Engineer: The target is a bacterial YchJ-like middle NTF2-like domain-containing protein: MTKEKLCPCGSKLKYDNCCQIFIDRIKLPKTPEQLMRSRYTAYSMANIDYIQETMCGDALQDFDALDARNWAQSVKWLKLEVVRSNMSTEYTGIVEFIAYYRYHNKKHRLHEVSQFELIDQRWYYTGQLNL

The starting nanobody, numbered sequentially along its chain, is: QLQLQESGPGLVKPSETLSLTCTVSGGPILGEGVHWGWIRQPPGKGLEWIGHIDHEEDTNYNPSLENRVTISVDTSKNQFSLKLSSVTAADTAVYYCARIEITFSHLGGLEVRGQGTLVTVSS

The two are predicted to dock like this:
């Protein structure tokens, strides 16, 4: 992805000044929203290593890197809209978002709430909440 | 636990309509990001998706089959169905129903597939 392209996460910042700094491990995300946006961008690029490294707990329990790569090839993520991002405590947070995707050549959308935890000064994805 | 079970005739005559039902237990047929689909595997060949239907009853069919395929849902019975018209020997296959949940949280998707049912098209 060139430096001149906007970040896939929808922040309207250039990729090299947005999610790339997290995906390339130059800096750690400081908020749940930064982590969520970087995970979205990484998945849209089939960077499964970054996805696995940024999750813990029950979310990681059944993770299968080969299966995740196969799904990355089957689903094309088109657009991300972050609806809200809140800290529930000093060490926990949520991000509510709408993502648009193409699956079998037809456009769809989904609406999710993701949970995040700060562990040893690093944010991790830990699961999703029901709406 | 969520389970899917295909049911329907195992033998269908050429030119007739193949009709299968998938009964879903352990969870409802609703949900944004959930697709209810049919997949088949002809003898000695790879898997071929047939189509799927979502919670708003929007359908998406494999273009090679779309003129012969109807997928529908009956939420009161927690079932969805496949009808494939004008069958030939080329439609002989093991047919699977599947729940495909597209979620970002599970990196694009989770698939739960039924056991499969062989449908033979023969005189």
């Amino acid at each position: 992805m060139t430096k001149e392209k906007l970040c896939p996460c929808g922040s309207k910042l250039k990729y090299d000044n947005c999610c790339q700094i997290f995906i390339d491990r130059i800096k750690l995300p400081k908020t749940p929203e930064q982590l969520m946006r970087s995970r979205y961008t990484a998945y849209s690029m089939a960077n499964i290593d970054y996805i696995q490294e940024t999750m813990c707990g029950d979310a990681l329990q059944d993770f299968d890197a080969l299966d995740a790569r196969n799904w990355a090839q089957s689903v094309k993520w088109l657009k991300l809209e972050v609806v809200r991002s809140n800290m529930s405590t000093e060490y926990t947070g949520i991000v509510e978002f709408i993502a648009y995707y193409r699956y079998h050549n037809k456009k769809h959308r989904l609406h999710e709430v993701s949970q995040f935890e700060l562990i040893d000064q690093r944010w991790y994805y830990t699961g999703q909440l029901n709406l | 636990q969520l389970q899917l079970q295909e049911s329907g005739p195992g033998l269908v005559k050429p030119s007739e309509t193949l009709s299968l039902t998938c009964t879903v237990s352990g969870g409802p047929i609703l949900g944004e990001g959930v697709h209810w689909g049919w997949i088949r595997q002809p003898p000695g060949k790879g898997l071929e998706w047939i189509g799927h239907i979502d919670h708003e009853e929007d359908t998406n069919y494999n273009p090679s089959l779309e003129n012969r395929v109807t997928i529908s849902v009956d939420t009161s019975k927690n079932q969805f169905s496949l009808k494939l018209s004008s069958v030939t020997a080329a439609d002989t296959a093991v047919y699977y129903c599947a729940r495909i949940e597209i979620t970002f949280s599970h990196l694009g998707g989770l698939e739960v597939r039924g056991q499969g049912t062989l449908v033979t098209v023969s005189s």

Analyst: The structures here are modelled, and every effect on binding is a prediction drawn from them rather than a measurement.

Engineer: The first trial is I102F. In the binder's CDR3, I102 rests against the target's W71, V75, W77, Y101 and Y103. Which direction does binding move?

Analyst: Sharply downward, by prediction. The variant has no reliable bound pose. Isoleucine probably fits this aromatic cluster closely, leaving too little room for a rigid ring.

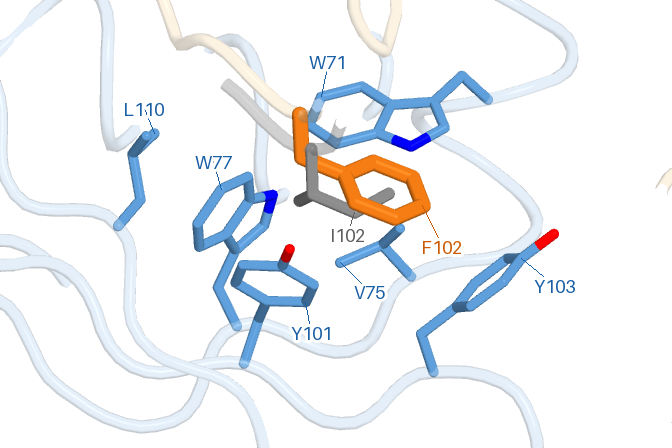
I102F is shown with the old side chain in gray, the new one in orange, and target W71, V75, W77, Y101 and Y103 in blue. Throughout, dashed lines are the polar contacts of just the one model drawn; the description keeps to bonds found in a majority of the models.

Engineer: G108, also in CDR3, only grazes target Y43, W71, V75 and W77. Should I expect G108K to boost binding?

Analyst: No, expect a large decline. No convincing complex emerges. A glycine with little contact can still matter, perhaps by allowing a tight turn or fitting where a side chain cannot.

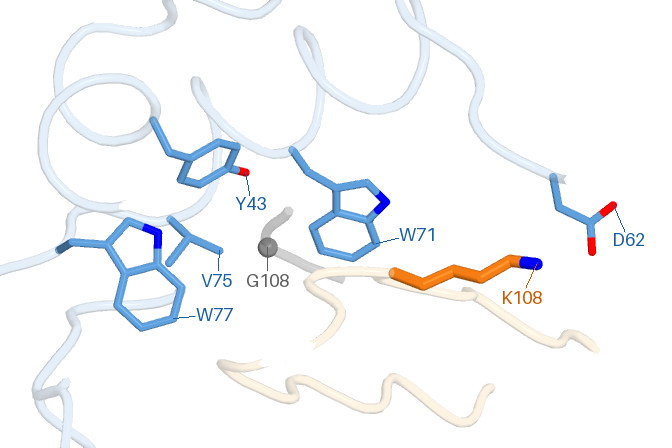
G108K is overlaid on the earlier design's pose, near target Y43, W71, V75 and W77.

Engineer: The binder's L110, in CDR3, just brushes target W71. Is L110F likely to harm binding?

Analyst: No, it is predicted to be neutral, so the change is not kept. The ring also only brushes W71, which may be why it adds nothing. Elsewhere, binder S105 switches its hydrogen bond from target Q128 to S114, and binder L107 loses its packing against target Y43 and A68.

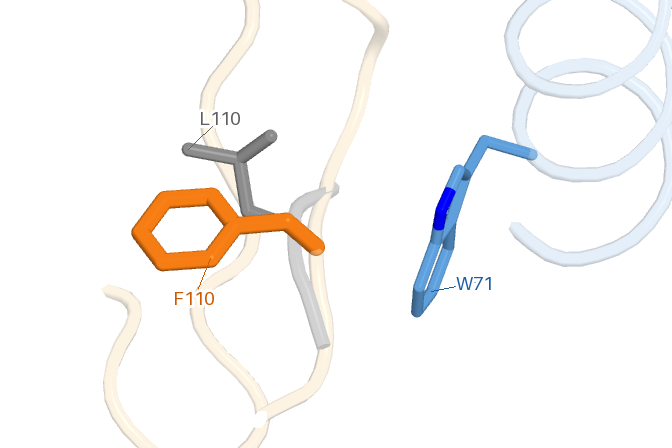
Binder L110F is shown beside target W71.

Engineer: I100 in CDR3 lies against target W71 and Y103. Which way does binding go with I100L?

Analyst: Steeply downward in the prediction, with no dependable pose. Leucine has the same size and similar hydrophobicity but branches one carbon farther from the backbone, so shape seems to matter here.

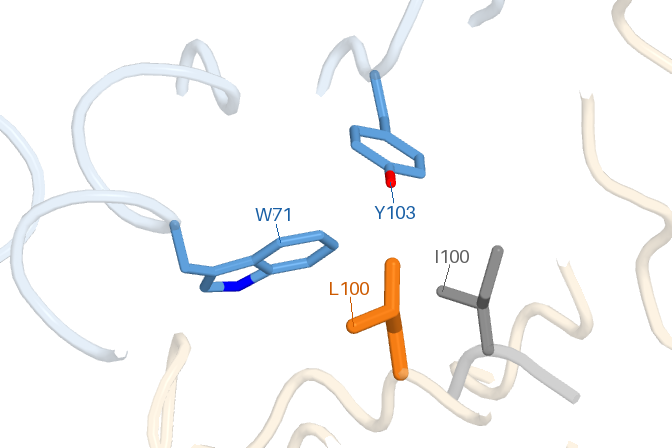
I100L is shown with target W71 and Y103.

Engineer: F104 in CDR3 nestles among target R39, Y40, Y43, W77 and F97, and its backbone hydrogen-bonds to target E112. Should I expect a boost from F104W?

Analyst: No, expect a severe drop. The binder can no longer be placed with confidence. The pocket is probably too tight for tryptophan's double ring.

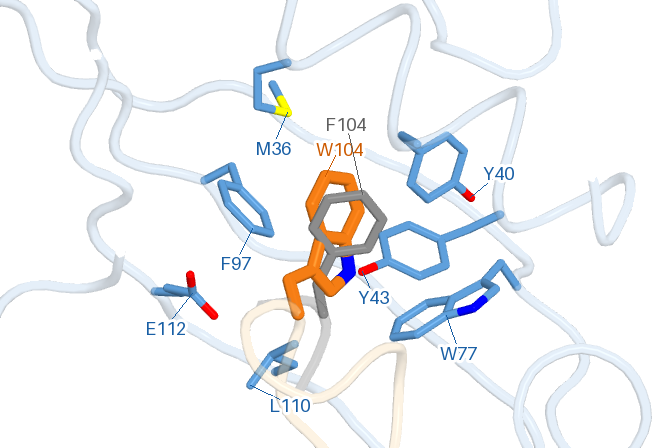
F104W is shown among target Y40, Y43, W77, F97 and E112.

Engineer: Is F104H, which puts a smaller ring among those same target aromatics, likely to be harmful?

Analyst: Yes, it is predicted to be very harmful, again without a credible pose. Histidine is more polar and would probably fill the hydrophobic pocket less well while paying more to shed water.

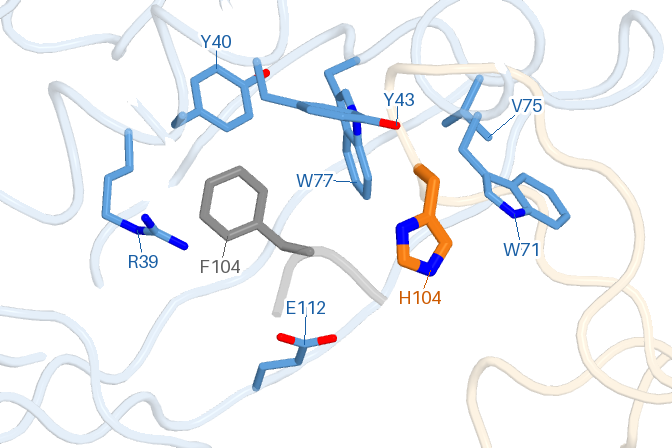
F104H is overlaid on the earlier design's pose, with target R39, Y40, Y43, W77 and E112.

Engineer: G109 in CDR3 hydrogen-bonds through its backbone to target W71. Where does G109F take binding?

Analyst: Downward, by prediction. The pose is too uncertain to read contacts from. A bulky side chain may keep the loop from adopting the shape that this hydrogen bond needs.

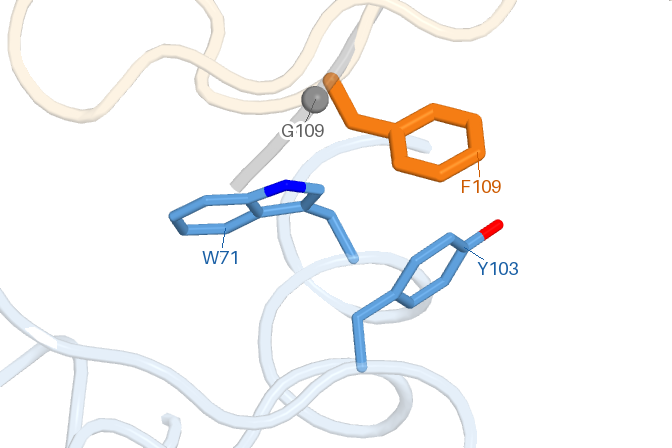
G109F is shown near target W71 and Y103.

Engineer: E32 in CDR1 forms a salt bridge with target R109 and leans on target L110. Should I expect E32Y to strengthen binding?

Analyst: No, expect it to stay about level. The tyrosine finds no lasting contact with the target, which suggests the lost salt bridge contributes little. E32 stays.

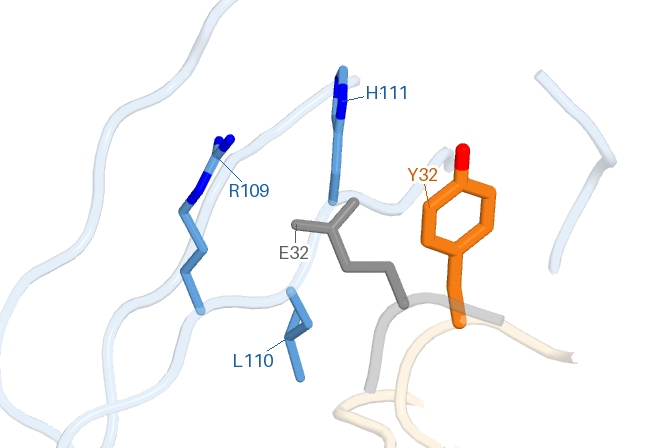
E32Y is shown with target R109, L110 and H111.

Engineer: Next is H35D+I102V+T103M. H35 in CDR1 hydrogen-bonds to target Y101 and contacts target Y103 and H108. In CDR3, I102 sits in the cluster around target W71, while T103 skims target W77, L110, E112 and Q128. Is the combination likely to hurt?

Analyst: Yes, predicted binding is far worse, and no trustworthy pose remains. A charge beside aromatic rings, reduced packing from valine or crowding by methionine could each contribute, but this trial cannot separate them.

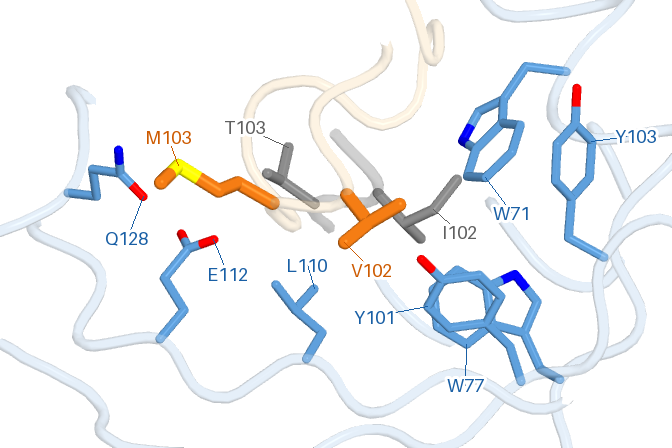
I102V+T103M is shown with target W71, W77, Y101, Y103, E112 and Q128.

Engineer: G108E puts an acid at the glycine that lightly touches target Y43, W71, V75 and W77. Which direction does binding move?

Analyst: Far downward in the model, with no settled pose. Since both charges fare badly, the likelier problem is the loss of glycine's small size or backbone freedom. The start remains the best design so far.

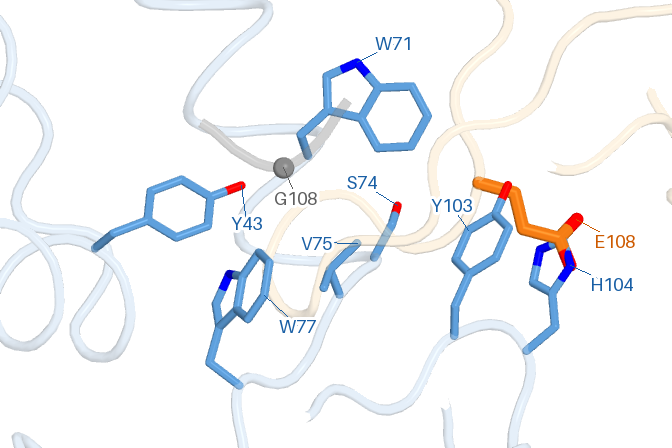
G108E is overlaid on the earlier design's pose, near target Y43, W71, V75 and W77.

Engineer: N60 in CDR2 hydrogen-bonds to the backbone of target H104 and rests on target K106. Should I expect N60D to boost binding?

Analyst: Yes, a large boost is predicted, and this becomes the best design so far. D60 hydrogen-bonds to the backbones of target N105 and K106 and to the N105 side chain, and packs against both residues. Binder Y61 adds a backbone hydrogen bond to N105. Farther away, binder F104 loses contact with target R39, and binder S105 trades its bond to target Q128 for one to S114. A carboxylate probably suits this loop because it accepts hydrogen bonds from backbone amides, with a positive lysine nearby.

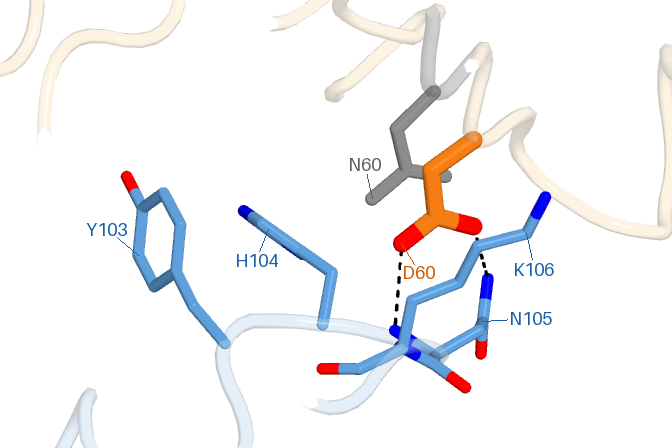
N60D is shown with target Y103, H104, N105 and K106.

Engineer: On that design, D60W replaces the aspartate bonded to target N105 and K106. Is it likely to be harmful?

Analyst: Yes, a heavy loss is predicted, and the complex is no longer well defined. Tryptophan cannot accept those hydrogen bonds and may be too bulky to lie against the loop.

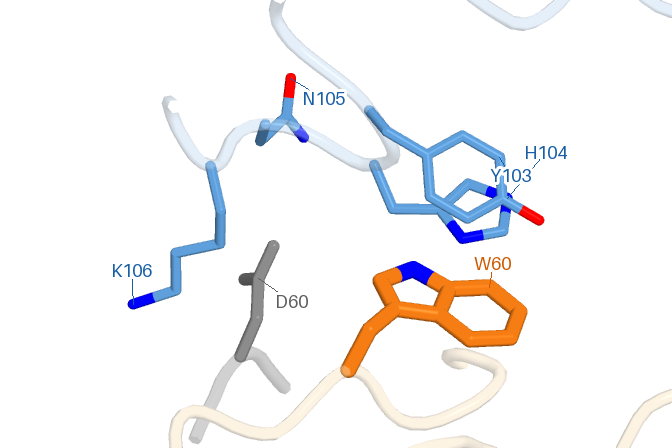
D60W is shown with target Y103, H104, N105 and K106.

Engineer: In the best design so far, binder F104 contacts target M36, Y40, Y43, W77 and F97 and keeps its backbone bond to E112. Which way does F104Y move binding?

Analyst: Strongly downward, by prediction, with no reliable pose. The added hydroxyl may lack room or a bonding partner. Together with tryptophan and histidine, this points to a pocket that prefers a nonpolar ring of phenylalanine's size.

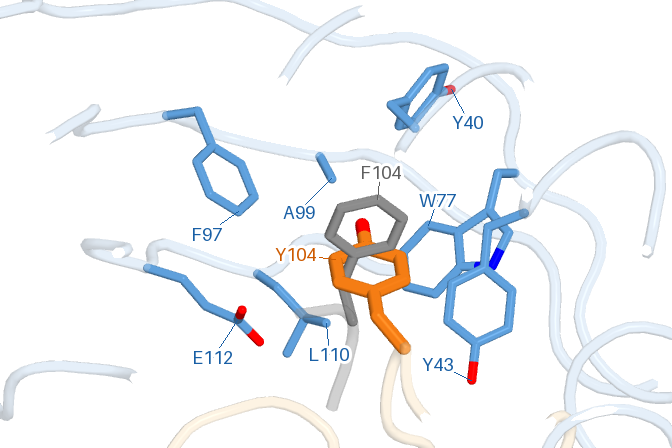
F104Y is overlaid on the earlier design's pose, among target Y40, Y43, W77, F97 and A99.

Engineer: I100V shortens the binder side chain lying against target W71 and Y103. Should I expect a boost?

Analyst: No, expect essentially no difference, and I100 stays. Valine keeps both contacts. Unlike leucine, it shares isoleucine's branch at the beta carbon, which may be the feature that fits here.

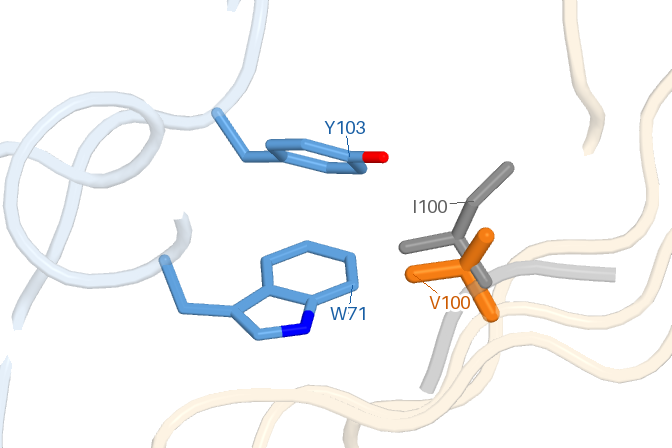
I100V is shown with target W71 and Y103.

Engineer: H106 in CDR3 sits against target A59. Is H106R likely to harm binding?

Analyst: No, the predicted effect is neutral, and the change is not carried forward. Arginine gives up A59 and only grazes target Q128, so this side chain seems to carry little of the interface.

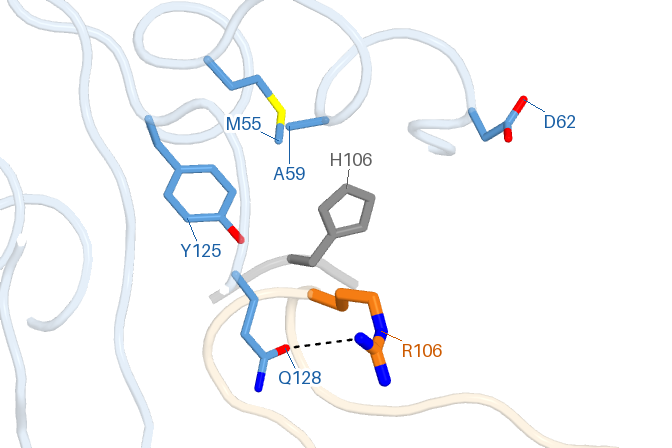
H106R is shown near target A59, D62, Y125 and Q128.

Engineer: L110K puts a charge on the binder position that just brushes target W71. Which direction does binding move?

Analyst: Upward, by prediction, so N60D+L110K is the best design so far. Lysine makes equally little contact with W71, and the contacts don't explain the gain. A charged residue may simply suit this spot better than leucine or phenylalanine.

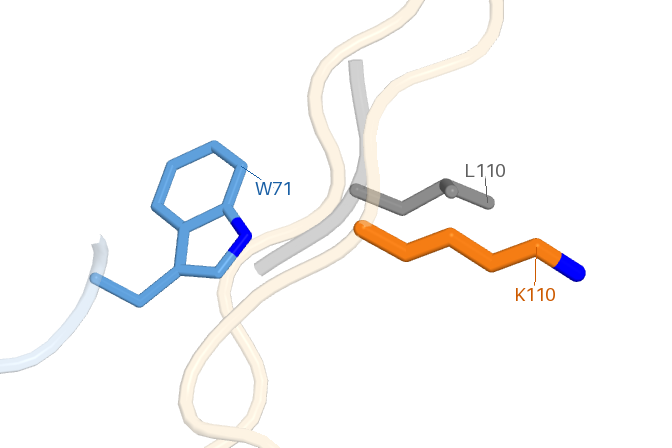
Binder L110K is shown beside target W71.

Engineer: I100M gives the binder an unbranched side chain where isoleucine meets target W71 and Y103. Should I expect stronger binding?

Analyst: No, expect a decline. Methionine keeps W71 but loses Y103. That fits the apparent preference for a compact, beta-branched residue, and I100 stays.

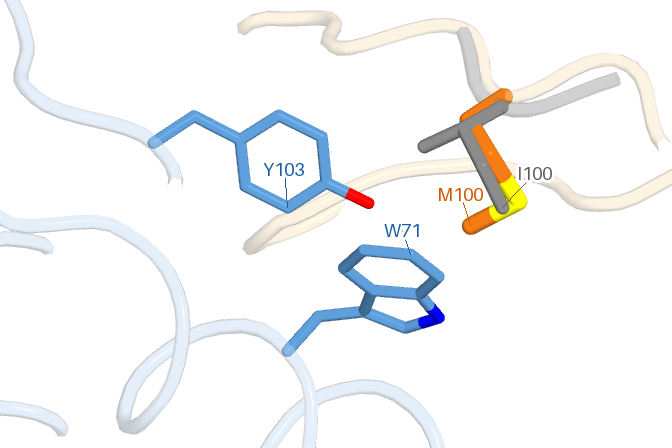
I100M is shown with target W71 and Y103.

Engineer: Now take H35F+T103S+L107G. Binder H35 hydrogen-bonds to target Y101 and contacts Y103 and H108. Binder T103 skims target W77, L110, E112 and Q128. L107 in CDR3 makes a backbone hydrogen bond to target Y43 and rests on target F63. Is this set likely to be harmful?

Analyst: No, it is predicted to be beneficial, and all three changes are kept. F35 loses the Y101 bond but stays against Y103 and H108, S103 gains a hydrogen bond to E112, and G107 only brushes target Y43, F63, A68 and W71. The backbone of binder F104 now bonds to Y43. Packing is lost between binder E32 and target L110, binder I102 and target Y103, and binder F104 and target M36. The smaller residues may let CDR3 settle into better hydrogen bonds, but no single change can take the credit.

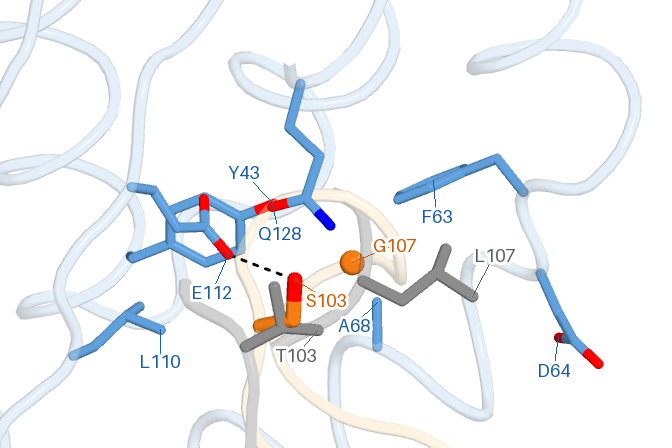
T103S+L107G is shown with target Y43, F63, A68, E112 and Q128.

Engineer: Which design ranks highest overall?

Analyst: The one carrying H35F+N60D+T103S+L107G+L110K. It has a confidently modelled interface and is predicted to bind far better than the start: QLQLQESGPGLVKPSETLSLTCTVSGGPILGEGVFWGWIRQPPGKGLEWIGHIDHEEDTDYNPSLENRVTISVDTSKNQFSLKLSSVTAADTAVYYCARIEISFSHGGGKEVRGQGTLVTVSS

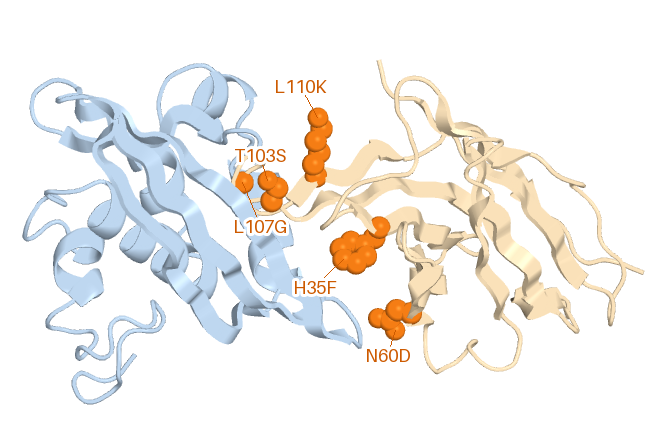
The whole final complex is shown with the target in pale blue, the binder in pale orange, and the side chains that differ from the start as orange spheres.

Engineer: What does this target want from a binder?

Analyst: The predictions favor a closely fitted hydrophobic CDR3. That means phenylalanine at 104 among target Y40, Y43, W77 and F97, isoleucine at 102 against target W71, V75, W77 and Y101, and isoleucine or valine at 100 against target W71 and Y103. They also favor keeping glycine at binder positions 108 and 109.

In CDR2 they favor aspartate at 60, which joins the backbones of binder T59 and Y61 in hydrogen-bonding to the target's loop at N105 and K106. Lysine is preferred at binder 110, for unclear reasons. Binder F35, S103 and G107 are supported only as a set, with the ring against target Y103 and H108 and the serine bonded to target E112. Binder positions 32 and 106 look more tolerant, though each has only one substitution to judge by.

On the binder, the predictions argue against larger or more polar rings at 104, phenylalanine at 102 or 109, leucine or methionine at 100, long charged side chains at 108, and tryptophan at 60.